Q: The target is a helix-turn-helix transcriptional regulator from Enterobacteriaceae, possibly just one domain of it.

Target sequence: WTANKVARYLYISVSTLPRRLASEGVSFQSILDDVRLNNALSAIQTTVKPISEIARENGYKCPSRFTERFHNRFNITPREIRKASRE

Starting nanobody, numbered sequentially like the target: QVQLVESGGGLVQAGGSLTLSCVASGRTVRSLDMGWFRQAPGKEREFVAAIFRGTGNTNYADSVKGRFTISRDDAKNTVYLQMNSLKPEETAVYYCAALYLDDNDDDDYEDYYWGQGTQVTVSS

The two are predicted to dock like this:
């Protein structure tokens, strides 16, 4: 992910990005993690891809670390989302 | 514990139609999240379509929306993929897949099952 891609994702100009990050107290790495986890959430809800494949496609080498970071972000695990959303 | 057998692949001309079938055994298709994937030579396997357990809600990859339809026949324990307006770039081996989400609390395990694949060839 580049600064241009992040700015486009947030619907702001590249020149605004540094000031926006500082005003919100966020790091570039924190934004990247959030993008990865939101992409994963969408794939979990809309496909039947294995969770390990979704993790790998979003840059996580270890599925259990992915599950931990996902749970910390969303307060629910990938498997729990699949069980709940398919009732 | 779940076995999946695909059929219906073959040769078809561009613009033509084809229906793939996936017969499941071991569990009812209504209890499974099921889908179709495809893998063209030299490419990674890609998601095509899903039909979700219980409700039968569906979802499709953007590249096939409006042309492909996934459906389920609970009485025959079978999932279908109707493919219309086929394009040469859709030549691939098509795989049926099933995911079983049991009630056990093991967060590290998913029961995934794959069929052997069926070849679809779309000639120009």
């Amino acid at each position: 992910w580049t600064a241009n891609k992040v700015a486009r994702y947030l619907y702001i100009s590249v020149s605004t990005l540094p000031r926006r990050l500082a005003s919100e107290g966020v790091s570039f790495q924190s934004i990247l993690d959030d993008v990865r986890l939101n992409n994963a959430l969408s794939a979990i809800q809309t496909t039947v891809k294995p969770i390990s494949e979704i993790a790998r496609e979003n840059g996580y080498k270890c599925p259990s670390r992915f599950t931990e970071r996902f749970h910390n972000r969303f307060n629910i695990t990938p498997r729990e989302i699949r069980k709940a959303s398919r009732e | 514990q779940v076995q999946l057998v695909e059929s219906g692949g073959g040769l078809v001309q561009a613009g033509g139609s084809l229906t793939l079938s996936c017969v499941a055994s071991g569990r009812t298709v209504r209890s499974l999240d099921m889908g179709w994937f495809r893998q063209a030579p030299g490419k990674e396997r890609e998601f095509v379509a899903a039909i979700f357990r219980g409700t039968g809600n569906t979802n499709y990859a953007d590249s096939v929306k409006g042309r492909f339809t996934i459906s389920r026949d609970d009485a025959k324990n079978t999932v279908y993929l109707q493919m219309n307006s086929l394009k040469p770039e859709e030549t691939a081996v098509y795989y049926c897949a099933a995911l079983y989400l049991d009630d056990n609390d093991d967060d590290d395990y998913e029961d995934y099952y794959w069929g052997q694949g069926t070849q679809v060839t779309v000639s120009s």

A: All structures and outcomes here come from computation, so any statement about binding is a prediction, not a measurement.

Q: What happens with N59->S and L99->Y in the nanobody?

A: The pair is predicted to weaken binding. In the starting design, CDR2's N59 hydrogen-bonds to the backbone of target T46, and CDR3's L99 rests against target R82. The variant has no reliable pose. Tyrosine may be too bulky there, but the swaps can't be judged separately.

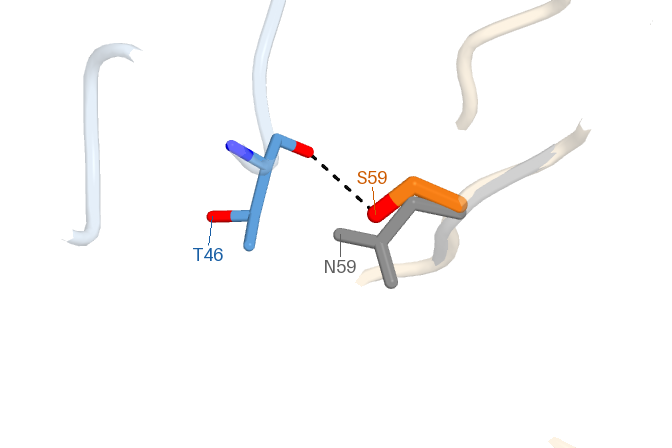
N59->S beside target T46, with the old side chain gray, the new one orange and target residues blue. Only one of the repeated predictions is pictured each time, with dashes for its possible hydrogen bonds; only those that persist from model to model count as bonds in the text.

Q: What about M34->G with Y112->P?

A: This is computed to be unfavorable, so the starting design stays. M34 in CDR1 only grazes target V48, but Y112 in CDR3 lies along V48, K49 and P50 and hydrogen-bonds to V48's backbone. The new placement is uncertain; proline lacks both the aromatic ring and its hydroxyl.

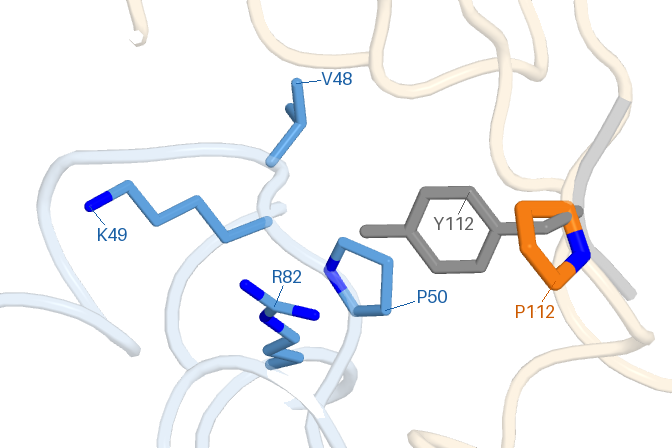
Y112->P near target V48, K49, P50 and R82.

Q: And D106->E with D107->V, in CDR3?

A: They are predicted to strengthen binding, and this variant becomes the current lead. Position 106 makes no lasting contact either way. D107 only brushes target R79, whereas V107 hydrogen-bonds to it through the binder's backbone, and binder D33 gains contact with target V48. Removing a charge from this acidic loop may help it settle.

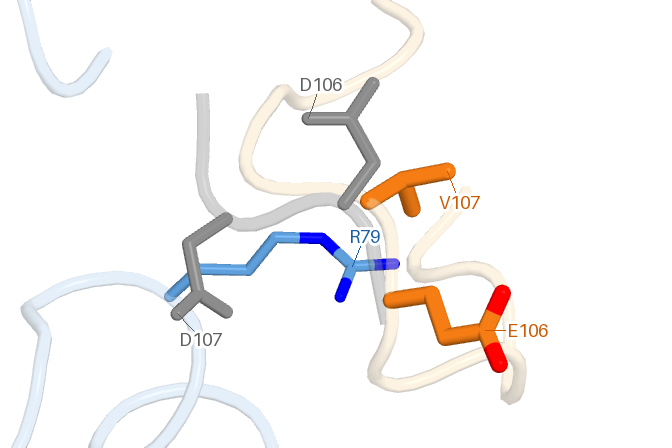
D107->V and D106->E with target R79.

Q: How do F52->L, D102->S and D108->V fare?

A: The trio is computed to be favorable and carries forward. V108 packs against target R79, E80 and K83, where aspartate hardly reached R79. Long charged side chains have hydrocarbon stems, which plausibly suit valine. Binder Y112 adds hydrogen bonds to target R82 and K49's backbone, though it stops packing against V48. Other contacts go too: L52 keeps target R86 but loses T46, T47 and V48, and binder positions 102 and 104 give up their backbone hydrogen bonds to the target.

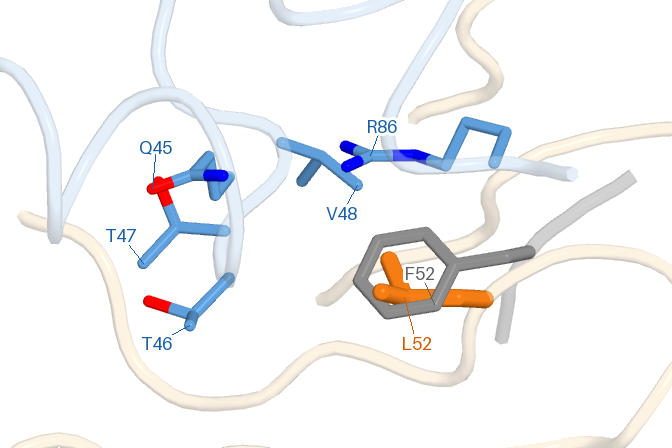
F52->L among target T46, T47, V48 and R86.

Q: What do L99->I and L101->M do?

A: They are predicted to weaken binding sharply. Both leucines lean on target R82. I99 shifts to V48, while M101 touches R82, K83 and R86. Binder Y112 trades its hydrogen bonds to the backbone of target V48 and K49 for one to I51. That disturbance may outweigh methionine's wider reach.

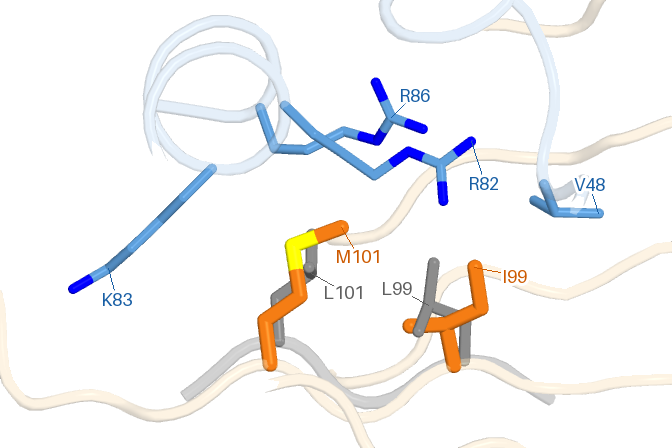
L101->M and L99->I with target V48, R82, K83 and R86.

Q: And A50->V with N59->K, in CDR2?

A: The result is computed to be strongly unfavorable, with no dependable pose. A50 sits against target V48, and N59 bonds to T46's backbone. Both replacements are larger, so crowding is a possible cause.

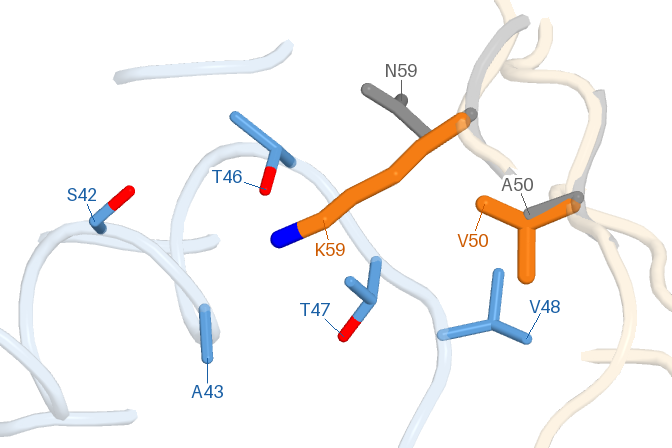
A50->V and N59->K near target T46, T47 and V48.

Q: What about N59->S with D103->E?

A: This pair is predicted to strengthen binding, giving a new current lead. Serine preserves the packing and hydrogen bond with target T46. D103 scarcely reaches target K83, but glutamate, one carbon longer, lies against it and forms a salt bridge, a plausible source of the gain. Serine's success here also casts suspicion on L99->Y earlier, although the background differs.

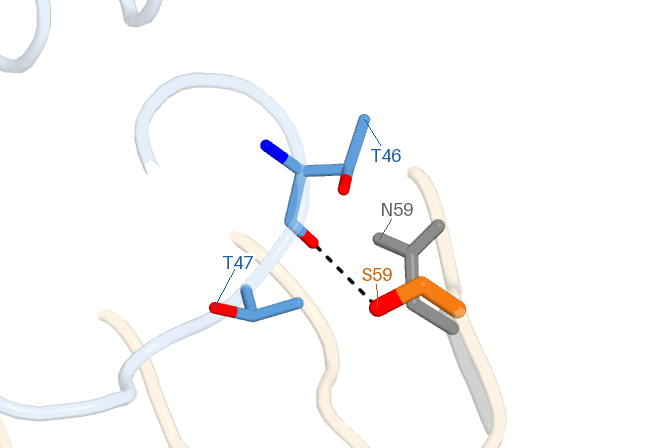
N59->S beside target T46 and T47.

Q: How about L99->I, V108->I and E110->D?

A: Though conservative, they are computed to be highly unfavorable, and the pose is unresolved. All three sites touch the target's R79–K83 stretch. E110 in CDR3 packs against target I51 and R79 and forms a salt bridge with R82, which the shorter aspartate might not reach.

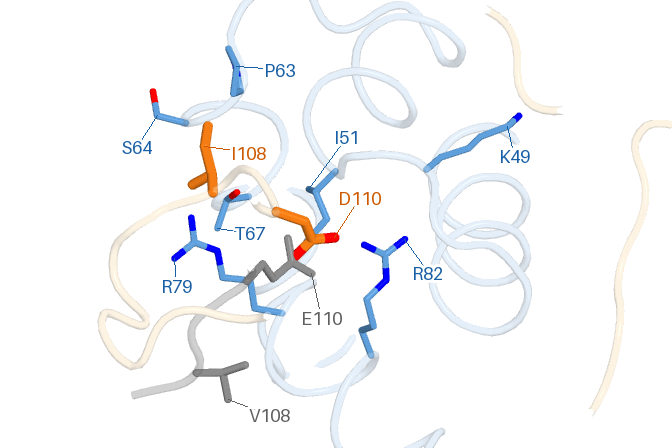
V108->I and E110->D near target I51, R79 and R82.

Q: What follows from D33->T and Y112->S?

A: They are predicted to weaken binding greatly, leaving no trustworthy pose. D33 in CDR1 forms a salt bridge with target R86, which neutral threonine cannot do. Serine keeps a hydroxyl but probably can't span Y112's contacts from target V48 to R82.

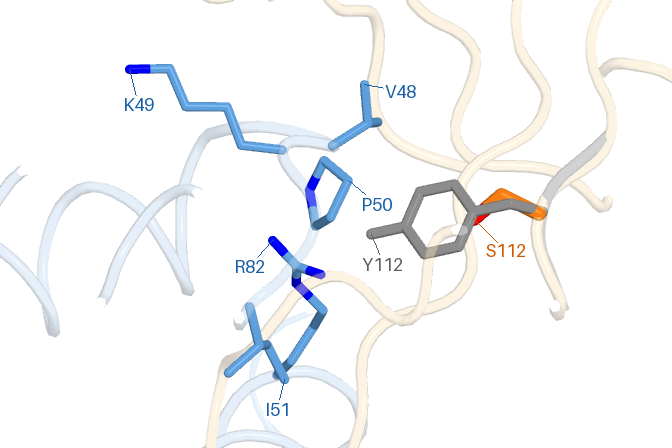
Y112->S near target V48, K49, P50 and R82.

Q: And R53->D with Y112->L?

A: These are computed to be very unfavorable. Binder R53 in CDR2 rests on target R86 near the like-charged K83, so an acid looks attractive, yet no clear pose emerges. Losing R53's packing, or Y112's ring and hydroxyl, may cost more than any charge benefit.

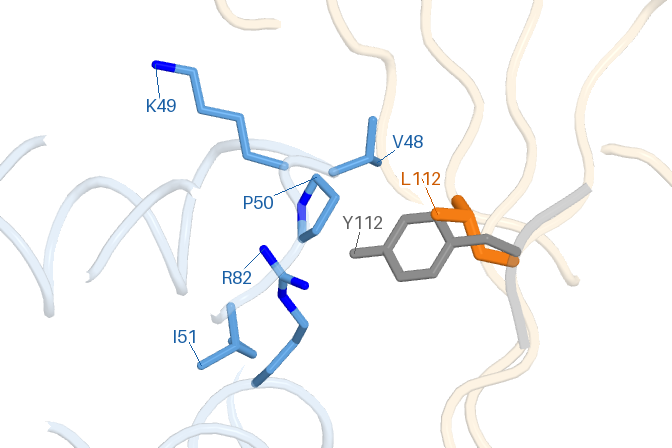
Y112->L with target V48, K49, P50 and R82.

Q: What about S59->L and L101->G?

A: The pair is predicted to weaken binding substantially, and placement is uncertain. Leucine's side chain can't hydrogen-bond to target T46, and glycine removes the side chain touching target R82.

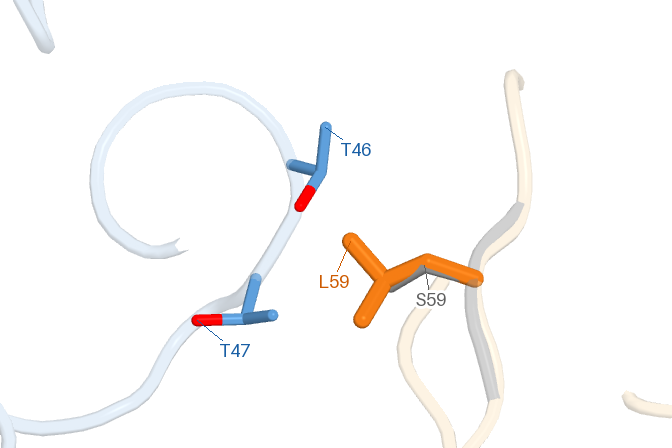
S59->L near target T46 and T47.

Q: How do G35->T, L52->V and L101->K turn out?

A: Together they are computed to be strongly unfavorable, and the nanobody docks differently. G35 in CDR1 skims target V48, L52 now touches T46 and R86, and L101 touches R82. In the variant, T35 meets target F28, while V52 and K101 lie by target R36. Lysine may be repelled from the original, positively charged site, though it finds a like charge here too.

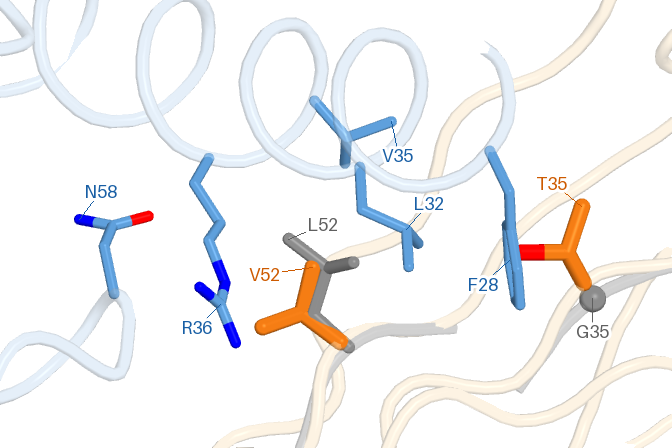
L52->V and G35->T with target F28 and R36.

Q: And R53->I with E110->W?

A: They are predicted to weaken binding markedly, with no settled pose. Isoleucine replaces the arginine lying on target R86, and bulky, neutral tryptophan can't maintain E110's salt bridge with target R82.

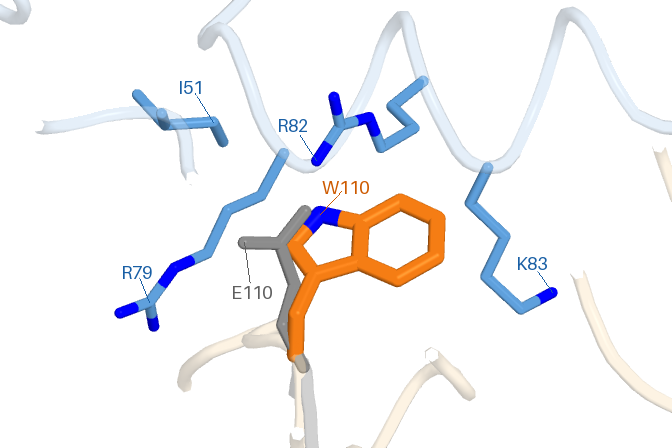
E110->W near target I51, R79, R82 and K83.

Q: What do S59->N and V108->D do?

A: Restoring these starting residues is computed to be highly unfavorable. N59 only grazes target T46 and T47, and D108 loses valine's hold on target R79, E80 and K83. Binder E103 loses its salt bridge with K83, although S102 gains a backbone hydrogen bond there. Valine may help position the whole loop.

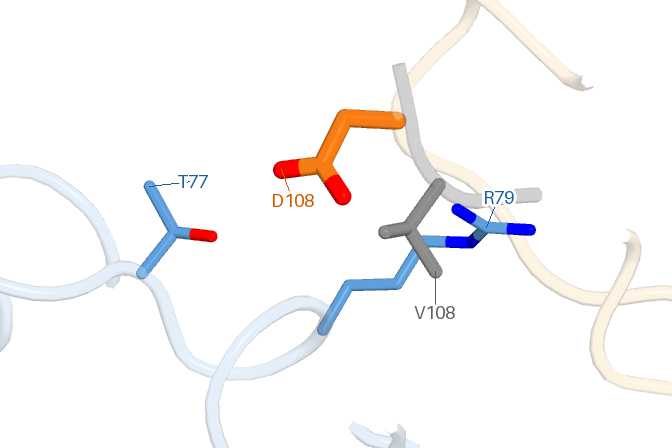
V108->D with target T77 and R79.

Q: How about S59->A with L99->P?

A: The variant is predicted to weaken binding considerably and can't be placed reliably. Alanine lacks serine's hydroxyl beside target T46, while proline removes the leucine against target R82 and may distort CDR3.

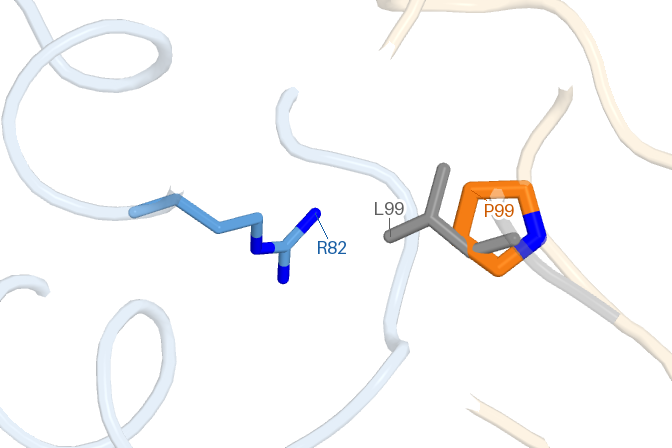
L99->P near target R82.

Q: And D33->E, G35->F and L52->V?

A: This set is computed to be very unfavorable, leaving the pose unclear. Glutamate keeps the charge for target R86 but changes its reach, and valine shortens another R86 contact. Phenylalanine may not fit where glycine sits near target V48.

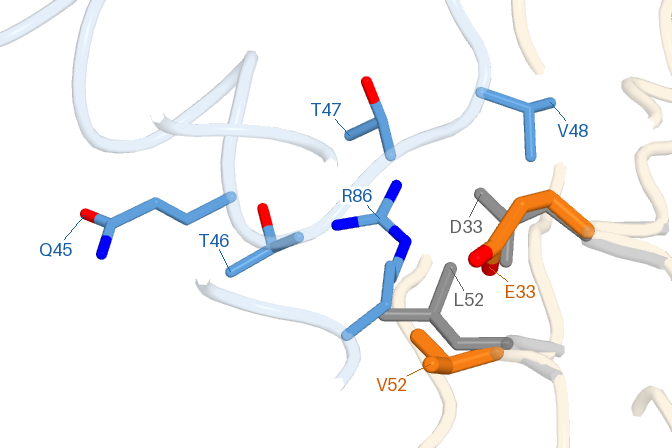
L52->V and D33->E near target T46, V48 and R86.

Q: What about G35->H with L52->I?

A: These are predicted to weaken binding sharply, with no firm pose. Histidine adds bulk near target V48, and isoleucine branches closer to the backbone than the leucine between target T46 and R86. Either could spoil the fit.

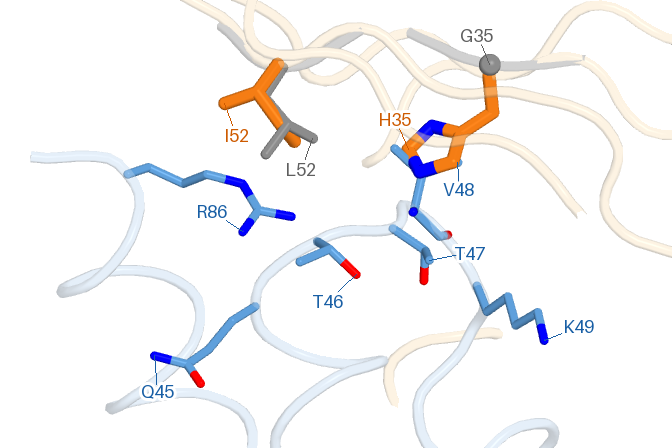
L52->I and G35->H near target T46, V48 and R86.

Q: How do L52->N and E103->W fare?

A: They are computed to be strongly unfavorable, and the docking is uncertain. Asparagine makes a hydrophobic contact with target T46 and R86 polar, and tryptophan removes the charge paired with target K83.

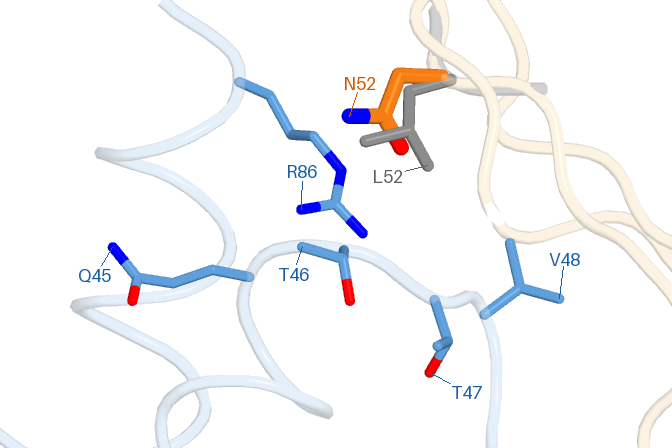
L52->N near target T46 and R86.

Q: And S59->N with S102->D?

A: The pair is predicted to weaken binding greatly, with no convincing pose. S59 bonds to target T46, while S102 hardly meets target K83. Both replacements made hydrogen bonds in earlier designs, so the contacts don't explain this.

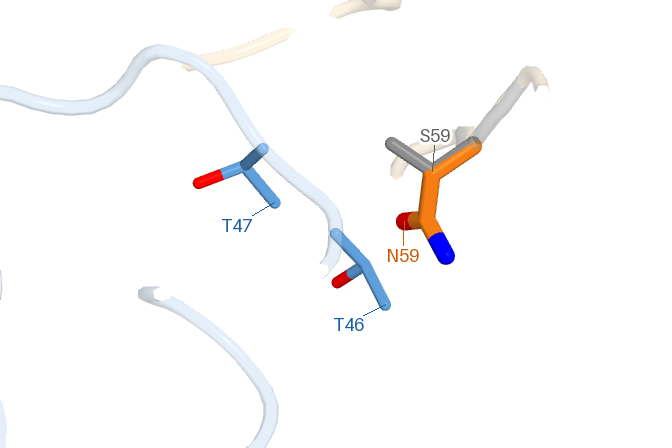
S59->N near target T46 and T47.

Q: Which design comes out best?

A: The current lead, carrying F52->L, N59->S, D102->S, D103->E, D106->E, D107->V and D108->V. It is predicted to bind far better than the start, with a confidently modelled interface.

Its sequence: QVQLVESGGGLVQAGGSLTLSCVASGRTVRSLDMGWFRQAPGKEREFVAAILRGTGNTSYADSVKGRFTISRDDAKNTVYLQMNSLKPEETAVYYCAALYLSENDEVVYEDYYWGQGTQVTVSS

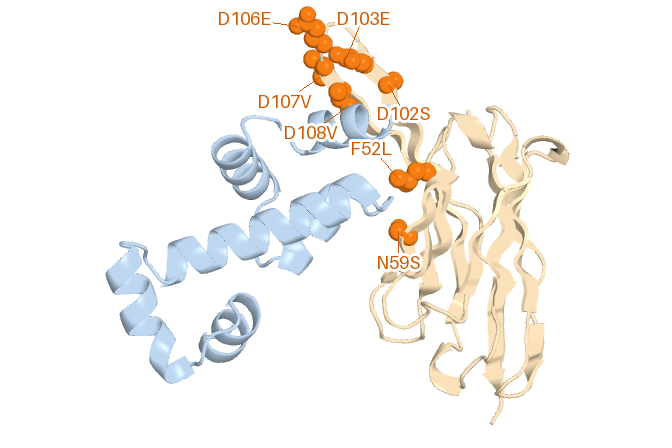
The final complex, with the target pale blue, the binder pale orange and changed side chains as orange spheres.

Q: What does this target want from a binder?

A: The predictions favor well-placed acids facing its basic helix: binder D33 for target R86, E110 for R82 and E103 for K83. They also favor hydrophobic side chains along those residues' stems, namely L52, L99, L101 and V108. Extra negative charge isn't automatically useful, since the best design drops aspartates at 102, 107 and 108.

Around the target's T46–P50 stretch, they favor tyrosine at binder 112, small residues at 35 and 50, and a small hydrogen-bonding serine at 59. Framework F37 and F47 pack there too, and binder R45 pairs with target E53, though none of these three is varied.

Avoid bulk at the small positions, loss of the salt bridges or Y112, and even similar-looking replacements for the three leucines. Because the swaps come in groups, these preferences are inferences from combinations.